The target is a bacterial protein containing a thioredoxin-like fold domain. Its site combines a short helical stretch with neighbouring loops.

Target sequence: MKKVQVLGSGCPRCQQVAVNAAEAAEAMGVEVDIEKVSRPTDIAKFGVMFTPGLAVEGEVVCAGRIPSVEEIKGWLGG

Starting minibinder, 92 residues: SLLRQIEAVERQVRERQRRVEAMSPEEVRRQFARSLAQARAFARAAGIGASEELDVWERSFKKAPPEEQREQLRYFLKFMLLMAARARKKLQ

A model of the two together, with the target as the first chain:
């Protein structure tokens, strides 16, 4: 089961990232644990200035925009 | 010039970073307030749309107990360096 972190303050864009990540995981048949990281100190530890951000297994793959379902599938599967 | 403003932010942030562990709790609060105001002005001057993120930082700092506020300042100073780096990228 892969850990996925959605970095953001809970704004609508951050919620959309979580939706897209869940859709990507479902489409691939991959089990994911989606964690929402909302404290600014925790977000800053990832090195992200602009939310929303997305990390896979703690590695930031996208920040400052909403990645597509297709992009996330790529990051989940490699 | 924007470059001079970037360099000033970087210099001042790094000076605060060197002192943050030795600041009193009152000085931590004072320096956070100064840093936040500087970040807002810098974001406007550099055309960086970070007002929502800066509002979140402000609320989080105000809610944090005193023993956590130093950590908030430490990471906020890193955030300001990310802002400066973004502004540099816009200059090429």
């Amino acid at each position: 089961m892969k850990k996925v972190q959605v970095l953001g303050s809970g704004c609508p864009r951050c919620q959309q990232v979580a939706v897209n990540a869940a859709e990507a995981a479902e489409a691939m048949g991959v089990e994911v644990d989606i964690e929402k990281v909302s404290r600014p100190t925790d977000i800053a530890k990832f090195g992200v200035m602009f939310t929303p951000g997305l990390a896979v297994e703690g590695e930031v793959v996208c920040a400052g925009r909403i990645p597509s379902v297709e992009e996330i599938k790529g990051w989940l599967g490699g | 010039s924007l470059l001079r403003q970037i360099e000033a932010v970087e210099r001042q942030v790094r000076e605060r970073q060197r002192r943050v562990e030795a600041m009193s709790p009152e000085e931590v609060r004072r320096q956070f307030a100064r840093s936040l105001a500087q970040a807002r002005a810098f974001a406007r001057a550099a055309g960086i749309g970070a007002s929502e993120e800066l509002d979140v930082w402000e609320r989080s700092f105000k809610k944090a107990p005193p023993e956590e506020q130093r950590e908030q300042l430490r990471y906020f100073l890193k955030f300001m360096l990310l802002m400066a780096a973004r502004a540099r990228k816009k200059l090429q």

The target's helix presents Pro40, Thr41, Ala44 and Lys45, with Arg39 just before it and a loop carrying Met49, Phe50 and Thr51 after it. The binder meets this surface with helices 3 and 4 and a loop. All structures and effects on binding here come from computational prediction, and none is measured. Each step is built on and compared with the running best, initially the starting design.

## Step 1: M83Y

Q: Is any binding benefit predicted from M83Y?

A: None; it is a predicted liability. Met83, on binder helix 4, rests against target Met49. A rigid ring may fit there less well than flexible methionine, but the variant cannot be placed reliably on the target. Met83 stays.

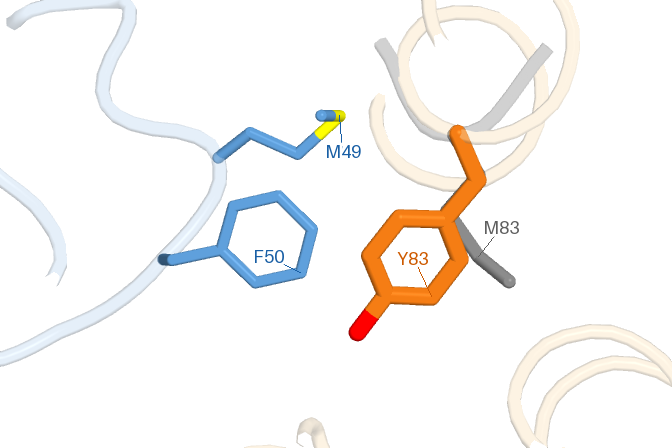
M83Y beside target Met49 and Phe50, with the old side chain gray, the new one orange and target residues blue. Dashes in these pictures mark polar contacts in a single prediction; the text goes by what most predictions agree on, which may be fewer bonds.

## Step 2: E53Y and W57Q

Q: Might the variant with E53Y and W57Q be expected to bind more poorly?

A: Yes, poorer binding is expected. On binder helix 3, Glu53 hydrogen-bonds to the backbone of target Thr51, while Trp57 covers target Pro40, Thr41 and Ala44. The variant's binding geometry is uncertain, and either substitution could be responsible. Neither is kept.

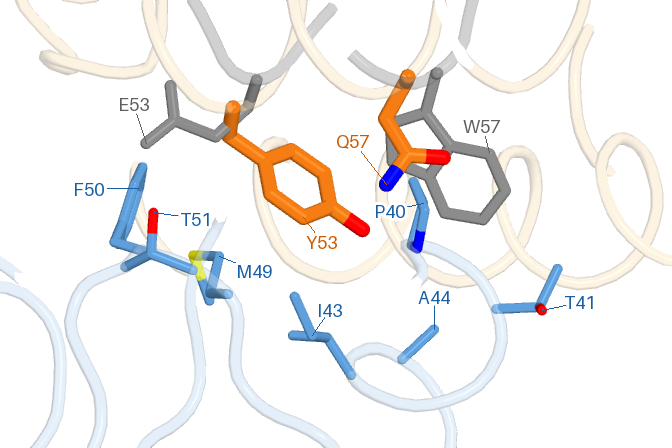
E53Y and W57Q with target residues including Pro40, Thr41, Ala44 and Thr51.

## Step 3: A50V

Q: Is A50V likely to harm predicted binding?

A: No, a large benefit is predicted. Ala50, in the binder's loop, only grazes target Phe50, whereas valine nestles against both Met49 and Phe50. Its two extra methyl groups probably bury more of this hydrophobic patch. The variant becomes the running best.

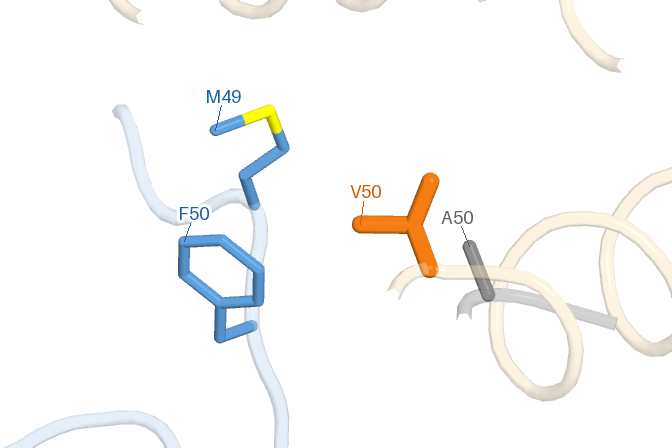
A50V beside target Met49 and Phe50.

## Step 4: W57F and Y75N

Q: What happens to predicted affinity when W57F and Y75N are introduced?

A: Predicted affinity falls sharply. Binder Trp57 and Tyr75, on helices 3 and 4, together cover target Pro40, Thr41, Ala44 and Lys45. Shrinking both plausibly uncovers that helix, though no dependable complex emerges and their effects cannot be separated. Both substitutions are dropped.

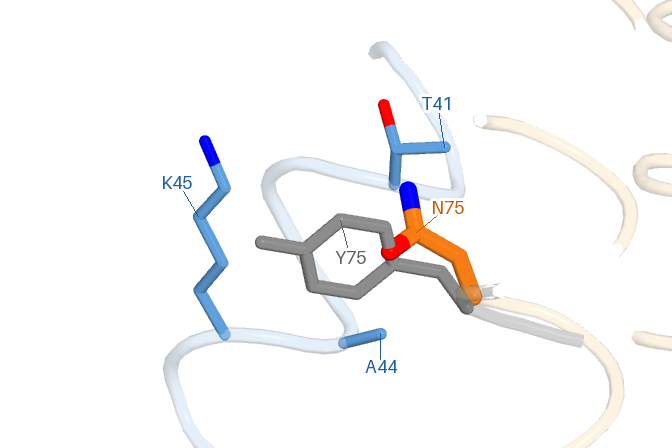
Y75N, with the variant laid onto the earlier design's pose, near target Thr41, Ala44 and Lys45.

## Step 5: V56R

Q: In which direction does V56R push modelled binding?

A: Downward. Val56, on binder helix 3, lies against target Pro40. Arginine keeps that contact and adds a hydrogen bond to target Thr51, so the contacts do not explain the decline. Confining a long, charged side chain may cost more than the bond returns. Val56 stays.

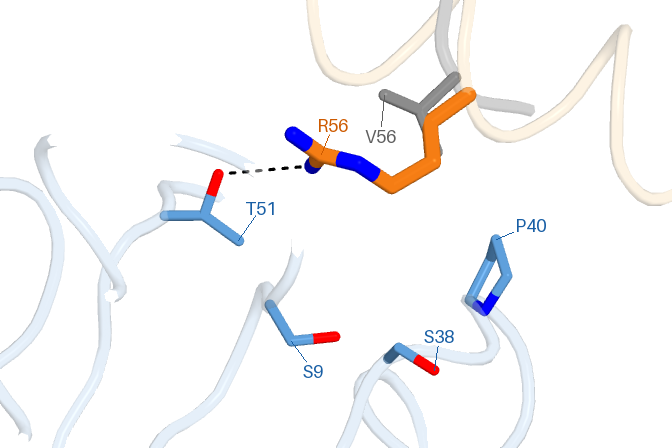
V56R among target Ser9, Ser38, Pro40 and Thr51.

## Step 6: I48W

Q: Is complex formation predicted to be favoured or disfavoured by I48W?

A: Strongly disfavoured. Ile48, in the binder's loop, leans on target Phe50. Tryptophan is also hydrophobic, but its broad ring may be the wrong shape here. With no trustworthy placement for the variant, that remains an inference. Ile48 is retained.

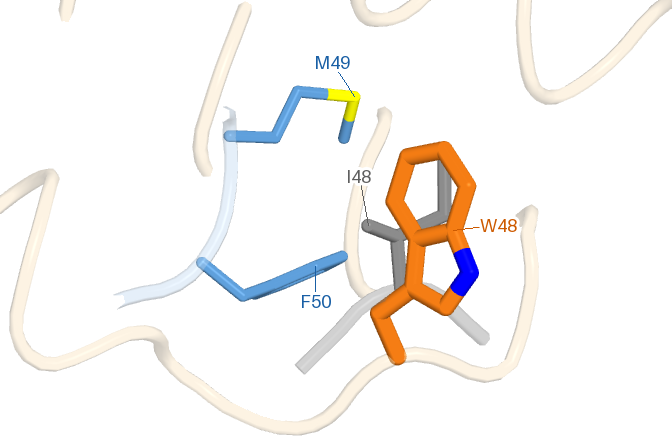
I48W beside target Met49 and Phe50.

## Step 7: E53D

Q: Is any binding benefit expected from E53D?

A: None; it is a large predicted liability. In the running best, Glu53 on helix 3 hydrogen-bonds to target Thr51, including its backbone. Aspartate keeps the charge but is one methylene shorter, suggesting that reach matters, although its own contacts are uncertain. Glu53 stays.

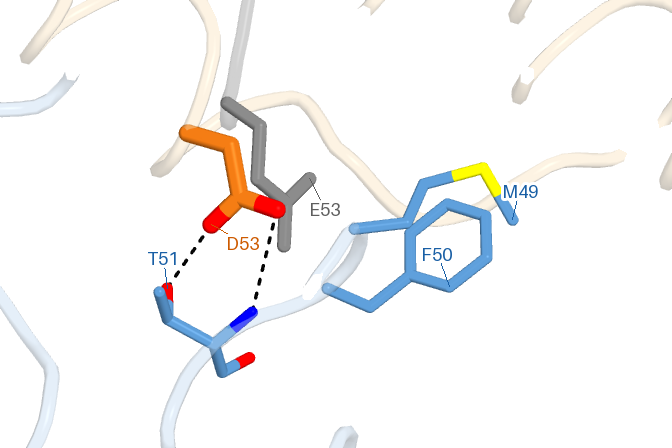
E53D near target Met49, Phe50 and Thr51.

## Step 8: Y75R

Q: Might the Y75R variant be expected to bind more poorly?

A: Yes, much poorer binding is expected. Tyr75, on binder helix 4, lies across target Thr41, Ala44 and Lys45. Arginine gives up the aromatic ring and could bring positive charge near that lysine, but the modelled complex is too uncertain to confirm this. Tyr75 stays.

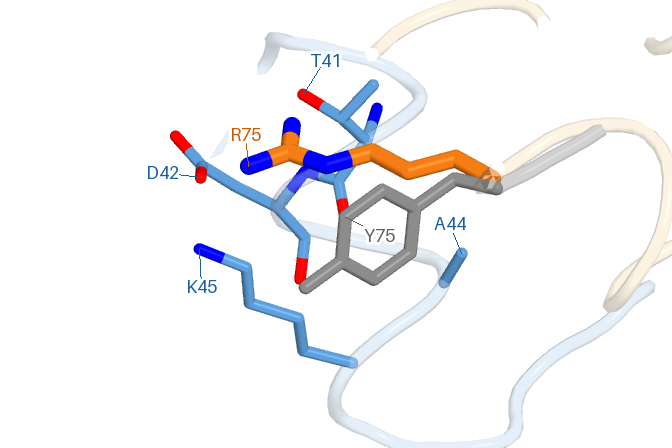
Y75R, with the variant laid onto the earlier design's pose, near target Thr41, Asp42, Ala44 and Lys45.

## Step 9: R86Y

Q: Is R86Y likely to harm modelled binding?

A: No, it is predicted to help. At this position on binder helix 4, both arginine and tyrosine contact target Met49 and Phe50. The partners are unchanged, but an aromatic ring probably suits these nonpolar side chains better than a charged group does. R86Y joins A50V in the running best.

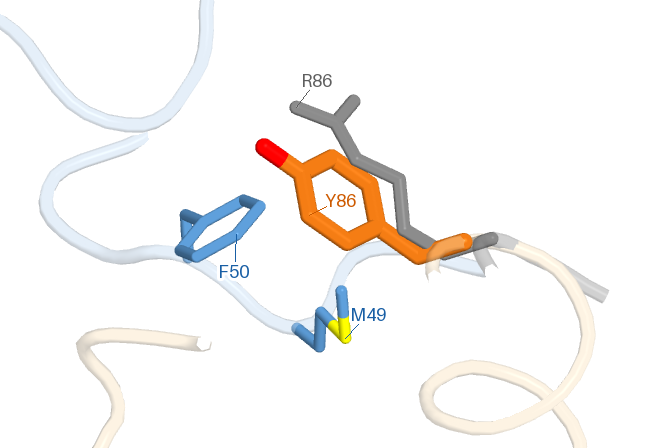
R86Y beside target Met49 and Phe50.

## Step 10: G49D and Q72Y

Q: What happens to computed affinity when G49D and Q72Y are introduced?

A: Computed affinity rises. Gln72, on binder helix 4, touches target Thr41; tyrosine keeps that contact, reaches target Pro40 and hydrogen-bonds to target Arg39. Binder loop position 49 only brushes target Phe50, as either glycine or aspartate. The new contacts belong to the tyrosine, but neither substitution is tested alone, so credit goes to the pair. Both are carried forward.

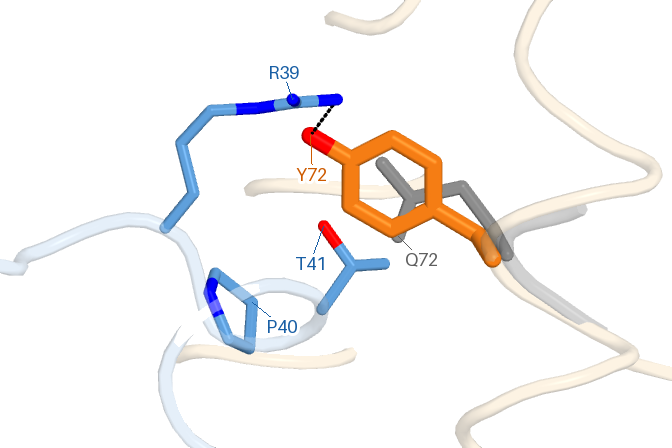
Q72Y beside target Arg39, Pro40 and Thr41.

## Step 11: E68F and L82N

Q: In which direction do E68F and L82N push predicted binding?

A: Steeply downward. Both sit on binder helix 4. Glu68 forms a salt bridge with target Arg39, whereas phenylalanine finds no lasting partner. Binder Leu82 fits against target Gly47, Val48 and Met49, whereas polar asparagine only skims that loop. Either loss could matter, and both substitutions are dropped.

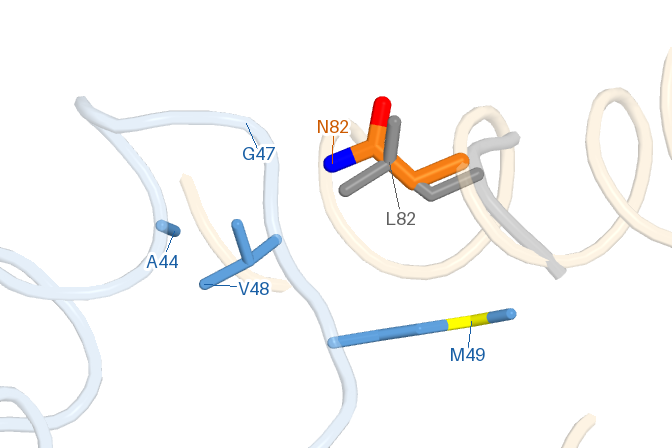
L82N near target Ala44, Gly47, Val48 and Met49.

## Step 12: F79Y

Q: Is modelled complex formation favoured or disfavoured by F79Y?

A: Neither; it is predicted to be about the same. Phe79, on binder helix 4, sits against target Met49. Tyrosine preserves this and hydrogen-bonds to that residue's backbone, but binder Leu82 loses contact with target Val48. The gain and loss may cancel. The running best keeps Phe79.

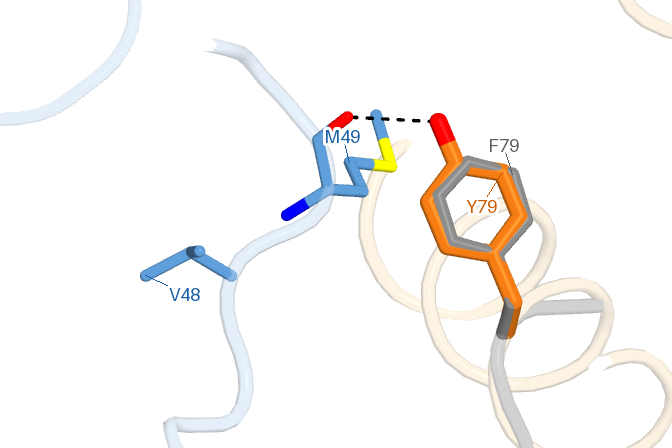
F79Y beside target Val48 and Met49.

## Step 13: I48W and Y72W

Q: Is any binding benefit predicted from I48W with Y72W?

A: None; the pair is a serious predicted liability. In the binder's loop, Trp48 reaches target Met49 as well as Phe50. On helix 4, Trp72 contacts target Arg39, Pro40 and Thr41 but lacks tyrosine's hydrogen bond.

Elsewhere, binder Trp57 parts from target Ala44, binder Ser60 parts from target Pro40, and binder Glu68 loses its salt bridge. The larger rings may be shifting the whole interface. Since I48W also fares badly alone in step 6, the effect of Y72W is unclear. Neither is kept.

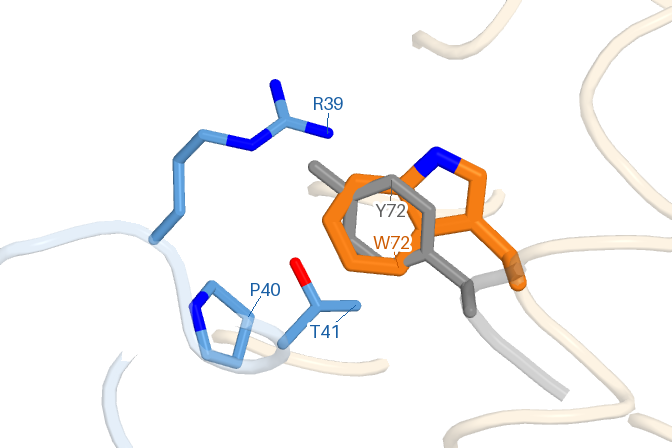
Y72W beside target Arg39, Pro40 and Thr41.

## Step 14: S51G

Q: Might the S51G variant be expected to bind more poorly?

A: No; predicted binding is similar. Neither serine nor glycine at this position on binder helix 3 makes a persistent contact with the target, which probably explains the tolerance. The running best keeps Ser51.

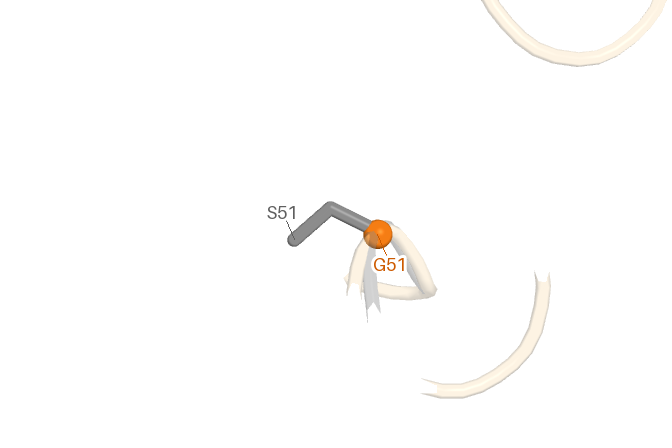
S51G, with no target residue close enough to be drawn.

## Step 15: Y72K

Q: Is Y72K likely to harm computed binding?

A: Yes, severe harm is predicted. On binder helix 4, lysine loses tyrosine's hydrogen bond to target Arg39 and its contact with Pro40 and Thr41, and puts a positive charge near that arginine. Binder Glu68 also loses its salt bridge, and binder Tyr75 leaves target Ala44. Repulsion and lost packing probably both contribute. Tyr72 stays.

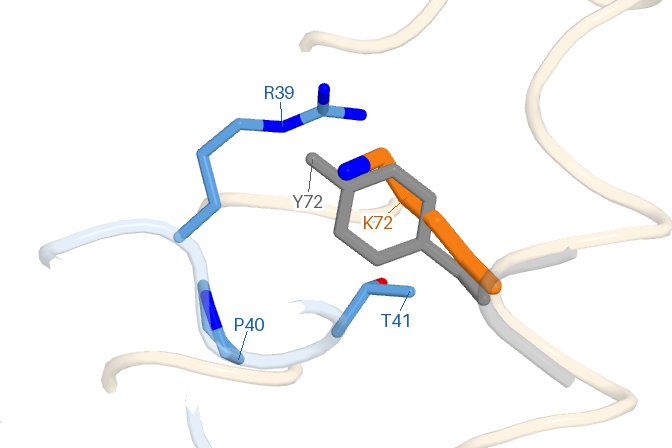
Y72K beside target Arg39, Pro40 and Thr41.

## Step 16: W57Q

Q: What happens to predicted affinity when W57Q is introduced alone?

A: Predicted affinity falls a long way. Trp57, on binder helix 3, spans target Pro40, Thr41 and Ala44, a surface that smaller, polar glutamine probably cannot cover. The variant has no reliable bound arrangement, but unlike steps 2 and 4, this step isolates the position. Trp57 stays.

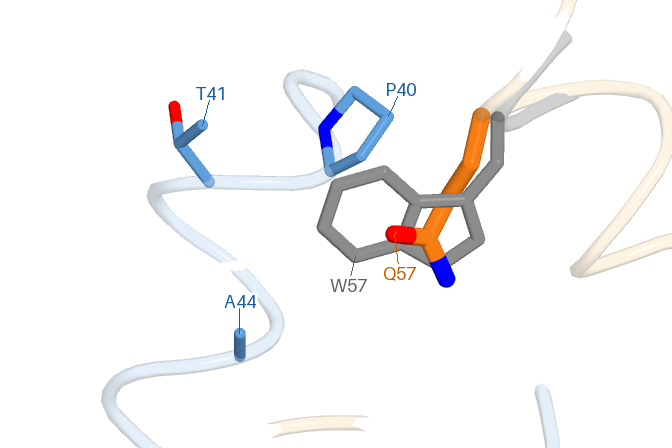
W57Q beside target Pro40, Thr41 and Ala44.

## What the target wants

The best design overall comes from step 10 and carries G49D, A50V, Q72Y and R86Y. It is predicted to bind far better than the start, with a confidently modelled interface.

Its sequence: SLLRQIEAVERQVRERQRRVEAMSPEEVRRQFARSLAQARAFARAAGIDVSEELDVWERSFKKAPPEEQREYLRYFLKFMLLMAAYARKKLQ

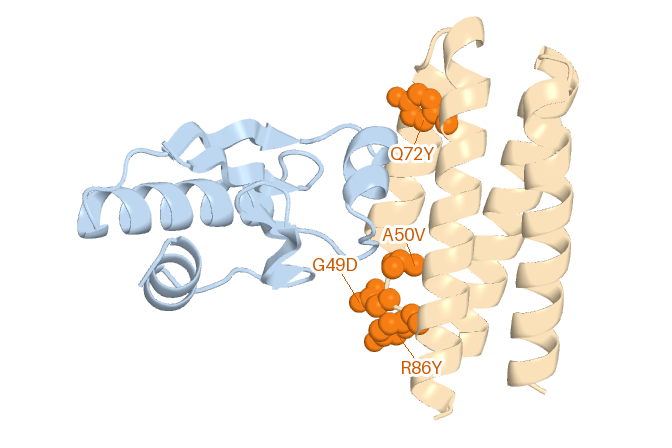
The whole final complex, with the target pale blue, the binder pale orange and side chains that differ from the start as orange spheres.

Around target Met49 and Phe50, the predictions favour closely fitting hydrophobic and aromatic side chains: binder Ile48, Val50, Phe79, Leu82, Met83 and Tyr86. Added bulk depends on position, since valine helps at 50 and tyrosine is tolerated at 79, while tryptophan at 48 and tyrosine at 83 fare worse.

Over the target's helix, they favour the aromatic rings of binder Trp57, Tyr72 and Tyr75, with compact Val56 and Ser60 beside target Pro40. The preferred design also has binder Glu53 reaching target Thr51, and binder Glu68 and Glu71 pairing with target Arg39.

The predictions argue against shortening binder Glu53, trading those aromatic rings for flexible polar or charged side chains, and placing positive charge beside target Arg39. An added hydrogen bond is no guarantee of improvement: they favour substitutions that improve the local fit while leaving the surrounding contacts intact.